Side-chain replacements in a minibinder against a Mammaliicoccus phosphoesterase

The starting design was a 72-residue minibinder, modelled with three helices and a connecting loop against a phosphoesterase from Mammaliicoccus. All structures and effects on binding described here were computed, and none was measured.

Target sequence: MKWIVVSDNHGEQGVLHEIYDKYREADLFLHLGDSEFDYDDTELSLYQRVKGNCDFDPRFPIEDQGKMQDVPYFFTHGHRYEVKGSRNVLSAHAKNARAKFAFYGHSHVALCELIDGVYCINPGSISQTRGRWEETYAMIEFDRELKNASLTFLNRKHEEIDKQILAL

Starting binder: GFRRRFLRLTRRLLRRYLGSTPERYAAEIVAKLKARGYYRTPAEVRAAAQRAEQRFRKALPSIYELLREYQQ

A model of the two together, with the target as the first chain:
């Protein structure tokens, strides 16, 4: 099982489709907000998505959740959860929703933290990084037994920047 | 200004959602995606339609909130 997580393209066209086209076999595509696209944009329609602080259409949900092959996830842009300071509020909310993963954006800093049994993951910004790496997105690959997953941060050339093994 | 644009958007959204169905909304999205050449297989078309239907249903709480504010 494979998940693709992208965030904070801030109106840059083409990159969301490029990533989708490269990973057509993936089971889940998430966009964590600040697309600055029209709600019905065809490129954005390839992803499940949430409202960022630069998205103004009220149809964008502030947050959303789901379950893919028995793995529960929660995602939000994070501007309502003060994620630039701490991920503790985000983690607590996701844990109450029984999510194993809490995906967020907003800070433009690629990061993975385990907080109270929840993996809080920011894929970074695909267009305007503020972190120590170049622009990134995230890929999560699960083993068949769902005992482990690998988290890979990739650059715009689709090259691995960092990889971690996540115990589930 | 901003208030006039907000009211126009609100009216369009109310008409679009109160006068439509998840299936009609999904058909419009799928047609746009086909026109852009984003599809390769019938399975991709079905998945896109399901996601669009889900998006329509998930937007309804926000649409009902807009209706309450518009009526004030």
């Amino acid at each position: 099982m494979k998940w693709i997580v992208v965030s904070d393209n801030h109106g840059e066209q083409g990159v969301l489709h490029e990533i989708y086209d490269k990973y057509r076999e993936a089971d889940l595509f998430l966009h964590l907000g600040d697309s600055e696209f029209d709600y019905d944009d065809t490129e954005l329609s390839l992803y499940q998505r949430v409202k960022g602080n630069c998205d103004f259409d009220p149809r964008f949900p502030i947050e959303d959740q789901g379950k893919m092959q028995d793995v529960p996830y929660f995602f939000t842009h994070g501007h309502r959860y003060e994620v630039k300071g701490s991920r503790n509020v985000l983690s607590a909310h996701a844990k109450n929703a029984r999510a194993k993963f809490a995906f967020y954006g907003h800070s433009h800093v690629a990061l993975c933290e385990l907080i109270d049994g929840v993996y809080c993951i920011n894929p970074g910004s695909i267009s305007q990084t503020r972190g120590r790496w170049e622009e990134t997105y995230a890929m999560i690959e699960f083993d068949r037994e769902l005992k482990n997953a690998s988290l890979t941060f990739l650059n715009r050339k689709h090259e691995e920047i960092d990889k971690q093994i996540l115990a589930l | 200004g901003f208030r006039r644009r907000f009211l126009r958007l609100t009216r369009r959204l109310l008409r679009r959602y109160l006068g439509s169905t998840p299936e009609r909304y999904a058909a419009e999205i799928v047609a746009k995606l086909k026109a852009r050449g984003y599809y390769r297989t019938p399975a991709e078309v079905r998945a896109a339609a399901q996601r669009a239907e889900q998006r329509f249903r998930k937007a309804l709480p926000s649409i009902y909130e807009l209706l309450r504010e518009y009526q004030q």

Binder L13 and Y17 in helix 1, with A59, S62, I63 and L66 in helix 3, gathered around the target loop bearing P58 and R59. Helix 2 lay along target D40 and T42, and binder Y38, in the loop after it, rested against target H17, T42, E43 and L46. Salt bridges joined binder R16, R40, E44 and K58 to target D40, D21, R24 and D64, respectively. Each variant was compared with its parent, the best design at that point.

1. R55D, in helix 3, came out ahead of the starting design in the prediction. The arginine had hydrogen-bonded to the backbone of target S45, but it also lay close to the positive charge of target R49. The aspartate formed a salt bridge with R49 and met target Y39 through packing and a backbone hydrogen bond. Turning repulsion into attraction probably outweighed the loss of hydrogen bonds from binder Y25 and R36 to target D40 and T42. R55D was carried forward.

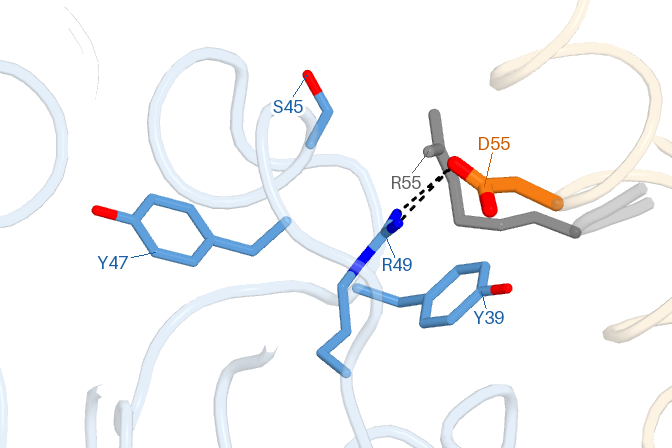
R55D with target Y39, S45, Y47 and R49, showing the old side chain in gray, the new one in orange and the target residues in blue. Each close-up shows one of several predicted models, with close polar atoms joined by dashes; only those that persist from model to model count as bonds in the text.

2. K58Y, also in helix 3, fell far behind the parent in the prediction. The lysine had lain against target D64 and paired with its charge, which a neutral tyrosine cannot do. The variant could not be placed reliably on the target, so the missing salt bridge was a plausible cause only. K58 was retained.

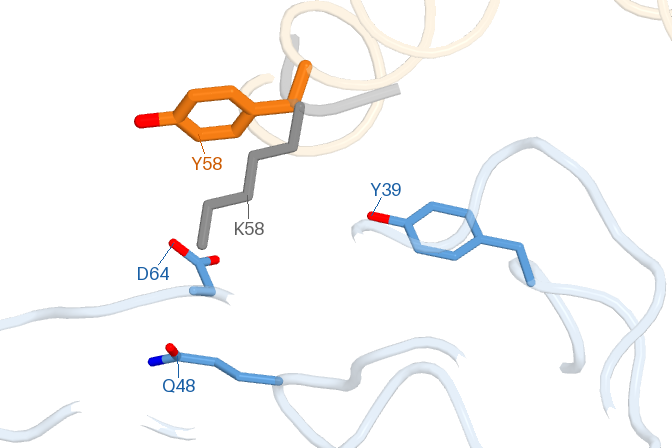
K58Y with target Y39, Q48 and D64.

3. The prediction put the helix 3 replacement R51Y far behind. The arginine had only grazed target S45, and the tyrosine variant yielded no dependable model of the complex. So slight a contact did not explain the setback, although a rigid aromatic ring may have been harder to accommodate than a flexible chain.

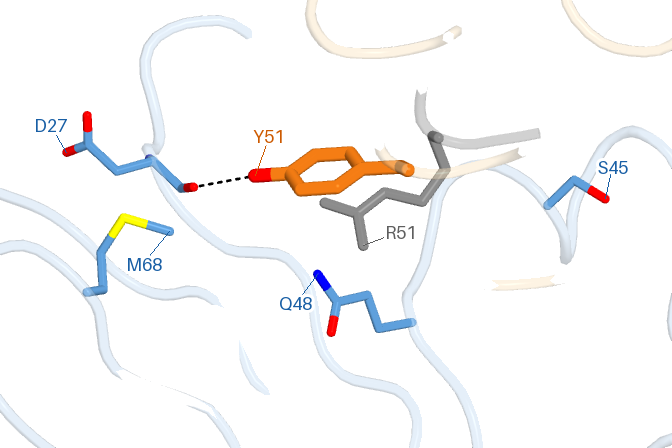
R51Y with target D27, S45, Q48 and M68.

4. K32V, in helix 2, came out far behind in the prediction. The lysine had made only marginal contact with target T42, and the variant's placement was uncertain, leaving the contacts uninformative. Valine branches close to the backbone and suits helices less well than lysine, so the cost may have arisen within the binder itself.

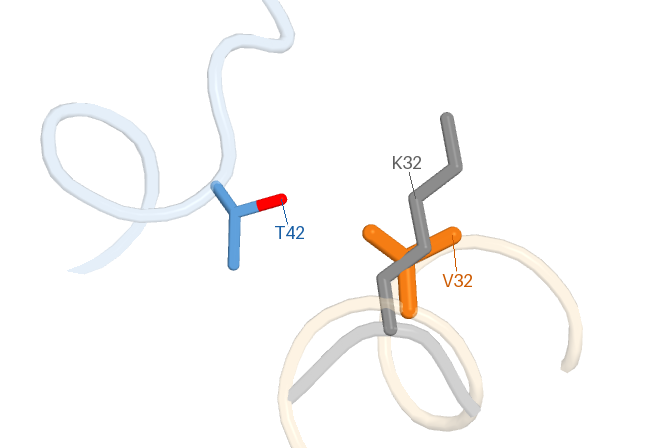
K32V beside target T42, with the variant laid onto the parent's pose.

5. With I63D in helix 3, the design finished far behind in the prediction. The isoleucine had brushed target R59, but placing an opposite charge near that arginine gave no trustworthy arrangement of the complex. The position probably needed a nonpolar side chain, since shielding a carboxylate from water is costly. The parent still carried R55D alone.

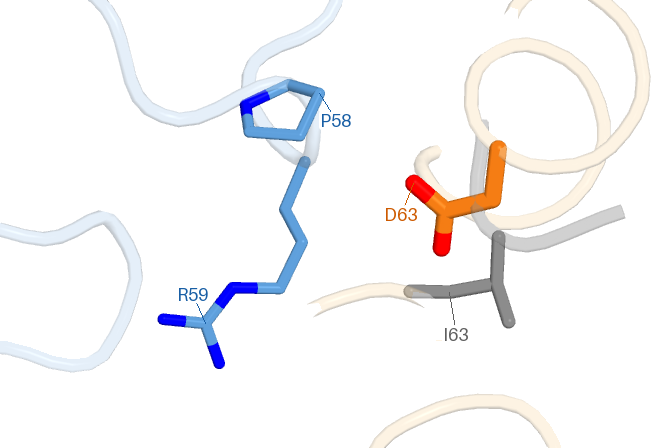
I63D with target P58 and R59.

6. A59Y, in helix 3, came out far behind the parent in the prediction. The alanine had sat against target R59, whereas the tyrosine leaned on target Y39. Binder F2, F6 and L9 gained contacts along target F56 to P58, but the backbone hydrogen bonds linking binder D55 to target Y39 and binder S62 to target P58 were lost. The larger ring appeared to disturb the seating of helix 3, and it was not kept.

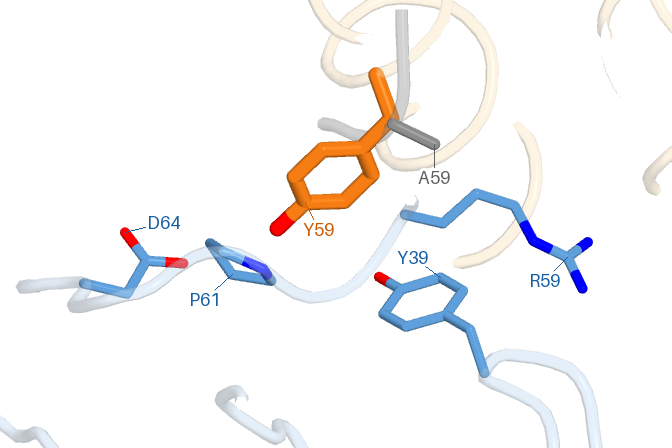
A59Y with target Y39, R59, P61 and D64.

7. A59D, at the same position, also landed far behind in the prediction. Where the parent had rested a methyl group on target R59, this variant had no reliably modelled position at all. Together with the tyrosine result, this suggested a close-fitting site suited to a small, uncharged residue, despite the positive charge nearby.

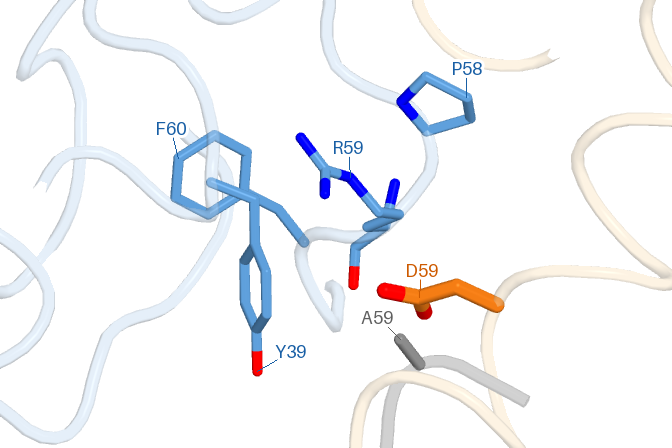
A59D with target Y39, P58, R59 and F60.

8. I63L moved the design ahead in the prediction. The isoleucine had scarcely reached target R59 from helix 3, while leucine settled against both P58 and R59. Binder F6, L9 and T10 also came into contact with target P58, although binder S62 lost its hydrogen bond there. Because the two side chains are isomers, the gain probably reflected shape, with leucine allowing closer packing around the proline ring. I63L joined R55D in the parent.

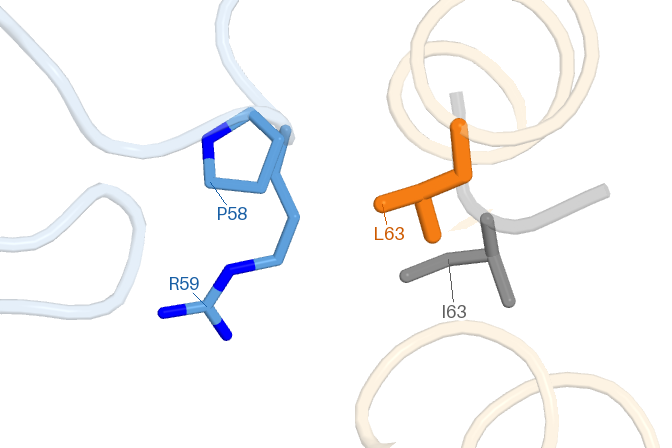
I63L with target P58 and R59.

9. Y17S, in helix 1, came out behind in the prediction. The tyrosine had both lain against target R59 and hydrogen-bonded to it, whereas serine hardly reached it. Binder S62 also lost its packing against that arginine, while binder I29 gained contact with target D40. A hydroxyl seemed insufficient without the reach and surface of the ring, and Y17 stayed.

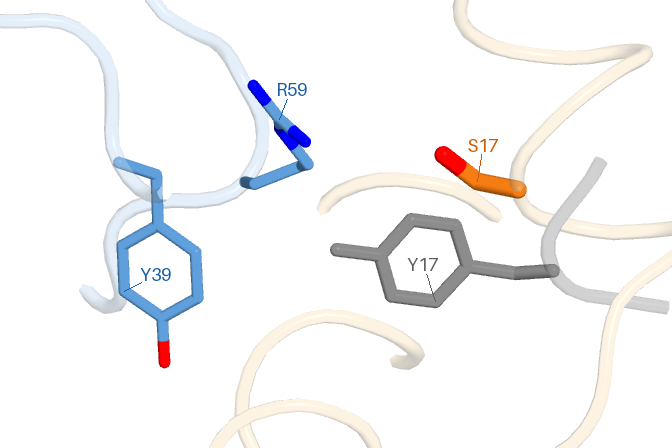
Y17S with target Y39 and R59.

10. The prediction placed E44L, early in helix 3, far behind. The glutamate's salt bridge with target R24 disappeared, and leucine found no lasting contact. The nearby bridge from binder R40 to target D21 was lost too. E44 may therefore have supported a small charge network, offsetting the closeness of binder R40 to target R24, and it was retained.

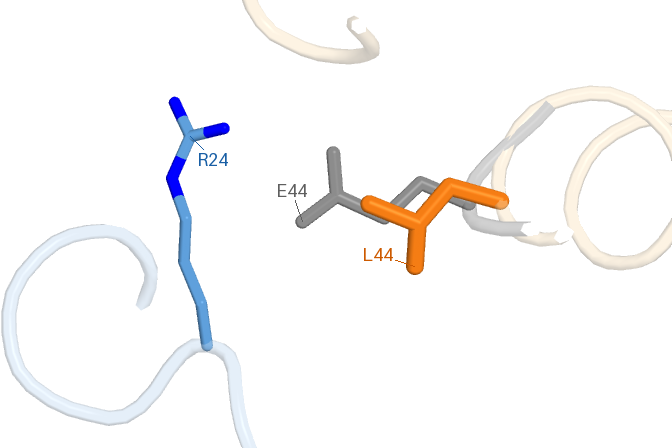
E44L with target R24.

11. L66A, late in helix 3, came out ahead in the prediction. The leucine had rested on target P58, and alanine only skimmed it. Reduced contact did not account for the improvement, though relief of crowding or alanine's strong preference for helices may have contributed. L66A was carried forward.

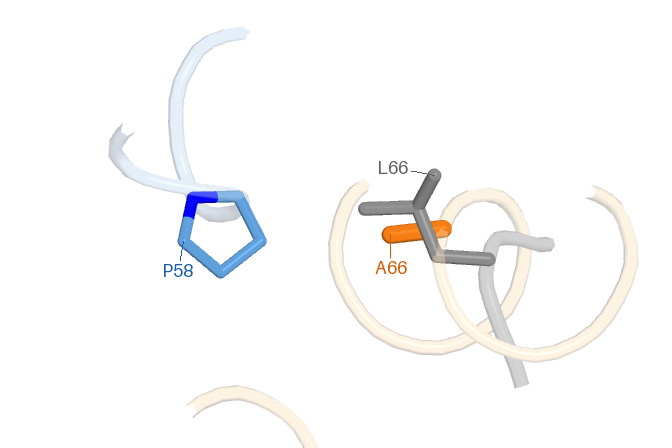
L66A with target P58.

12. Together, A59Y and S62V in helix 3 fell far behind in the prediction. Tyrosine touched target Y39 and R59, as alanine had in this parent. Valine gave up the serine's packing and hydrogen bond to the backbone of target R59, and made only glancing contact with P58. Binder D55 lost its hydrogen bond to target Y39, and binder R36 and K58 lost packing against target T42 and D64. The result was consistent with crowding at position 59, but the two effects could not be separated, and neither replacement was kept.

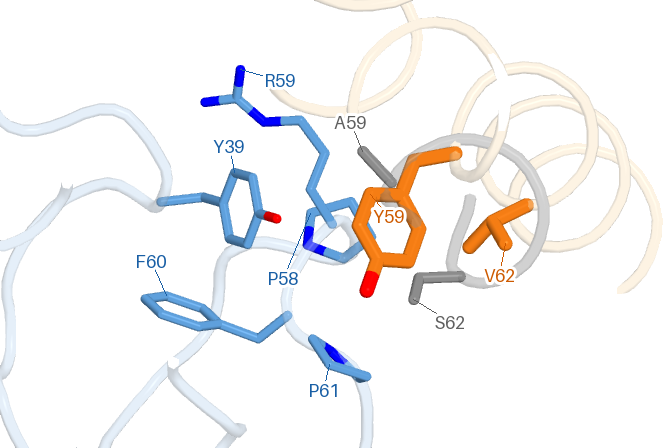
A59Y and S62V with target Y39, P58, R59, F60 and P61.

13. E69L, near the end of helix 3, came out about level with the parent in the prediction. The glutamate had been only lightly in touch with target R80, and leucine had no consistent partner. This peripheral position seemed to contribute little in that parent, and E69 remained.

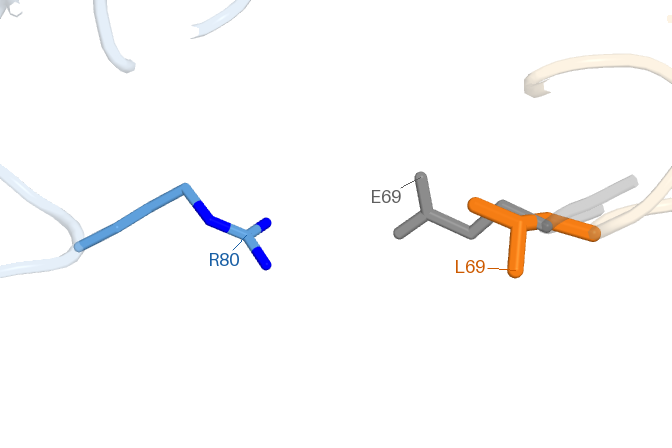
E69L with target R80.

14. Y39L in the binder's loop, combined with R51L in helix 3, came out ahead in the prediction. Binder position 39 stayed in faint contact with target Y20 and L46 and now also grazed R24. At position 51, arginine had skimmed target Y20, S45 and L46, whereas leucine nestled against L46, Y47 and Q48. Binder L9 and Y38 lost packing against target P58 and T42, respectively. The new nonpolar contact may have helped, but neither replacement was tested alone. Both entered the parent.

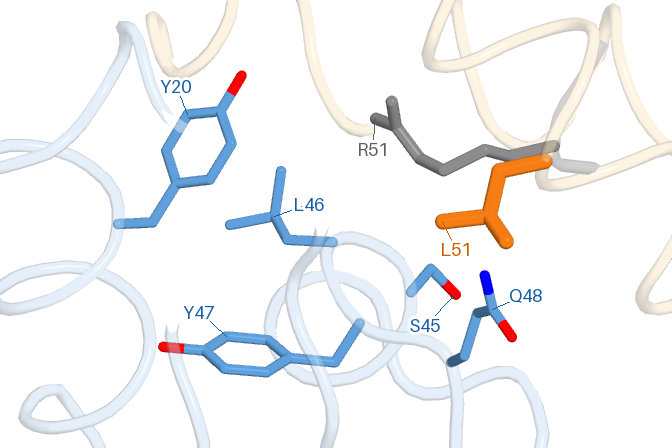
R51L with target Y20, S45, L46, Y47 and Q48.

15. A59Y, made in this updated parent, finished far behind in the prediction. The alanine had fitted against target Y39 and R59, but tyrosine held no stable contact and the binder shifted on the target. Binder L13 lost its packing against target P58, Y17 lost its hydrogen bond to target R59, and R16 moved away from that arginine. The intervening replacements had apparently made no room for a ring, and A59 was retained.

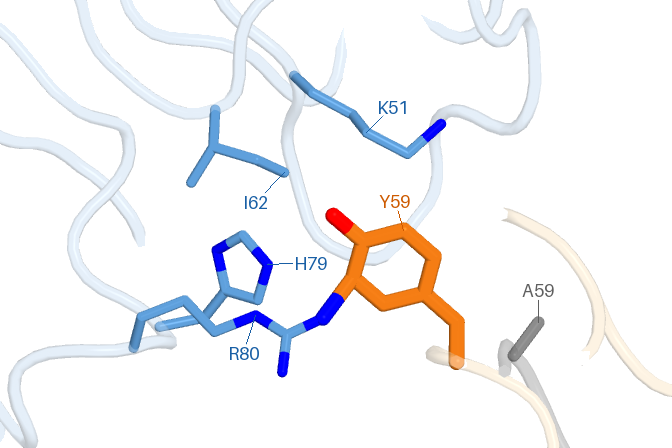
A59Y with target K51, I62, H79 and R80, with the parent binder laid onto the new pose.

16. F6Y in helix 1 and L51I in helix 3 together ended roughly level with the parent in the prediction. Tyrosine preserved the phenylalanine's contact with target P58 and added a hydrogen bond to target K51. Isoleucine gave up the leucine's packing against target L46, Y47 and Q48 and merely brushed S45. Binder L9 regained contact with target P58, while binder D55 lost packing against target R49. Gains and losses may have cancelled, or both may have been small. The parent was kept.

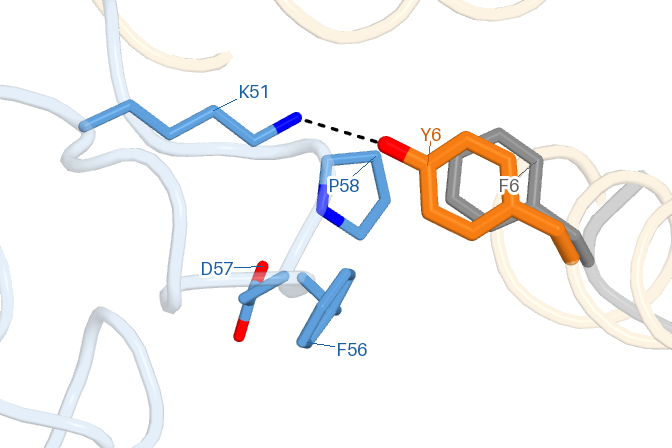
F6Y with target K51, F56, D57 and P58.

The best design overall was variant 14, carrying Y39L, R51L, R55D, I63L and L66A. It came out far ahead of the starting design in the prediction, and its interface was modelled with confidence.

Final binder: GFRRRFLRLTRRLLRRYLGSTPERYAAEIVAKLKARGYLRTPAEVRAAAQLAEQDFRKALPSLYEALREYQQ

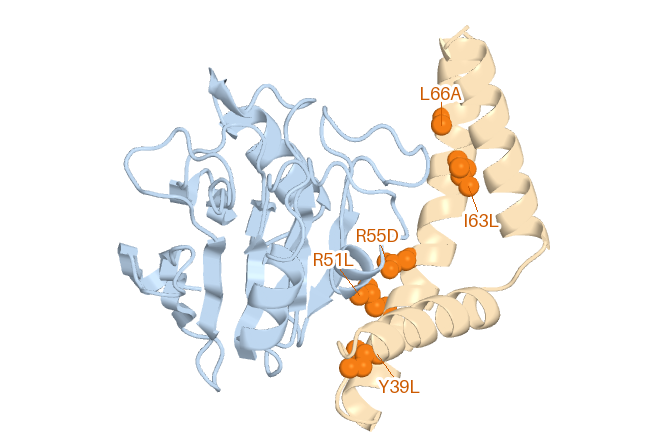
The final complex, with the target in pale blue, the binder in pale orange and the side chains that differ from the start as orange spheres.

The predictions favored a close, largely nonpolar fit around target P58 and R59, supplied by binder F6, T10, L13, Y17, A59, S62 and L63. Within that patch they preferred a long, hydrogen-bonding aromatic at 17, a small alanine at 59 and leucine at 63, with alanine over leucine nearby at 66. Binder L33, Y38 and L51 covered a second patch around target L46, although the support for an aliphatic residue at 51 came only from paired replacements.

Around these patches, the predictions favored complementary charges: binder D55 against target R49, K58 against target D64, and E44 and R40 against target R24 and D21. Binder E69 paired with target R80 in the final model, but replacing it earlier had made little difference. The changes to avoid, by the same predictions, were bulk or negative charge at binder position 59, aspartate at 63, arginine at 55, tyrosine at 51, valine at 32, a short side chain at 17, and loss of the charge at 44 or 58.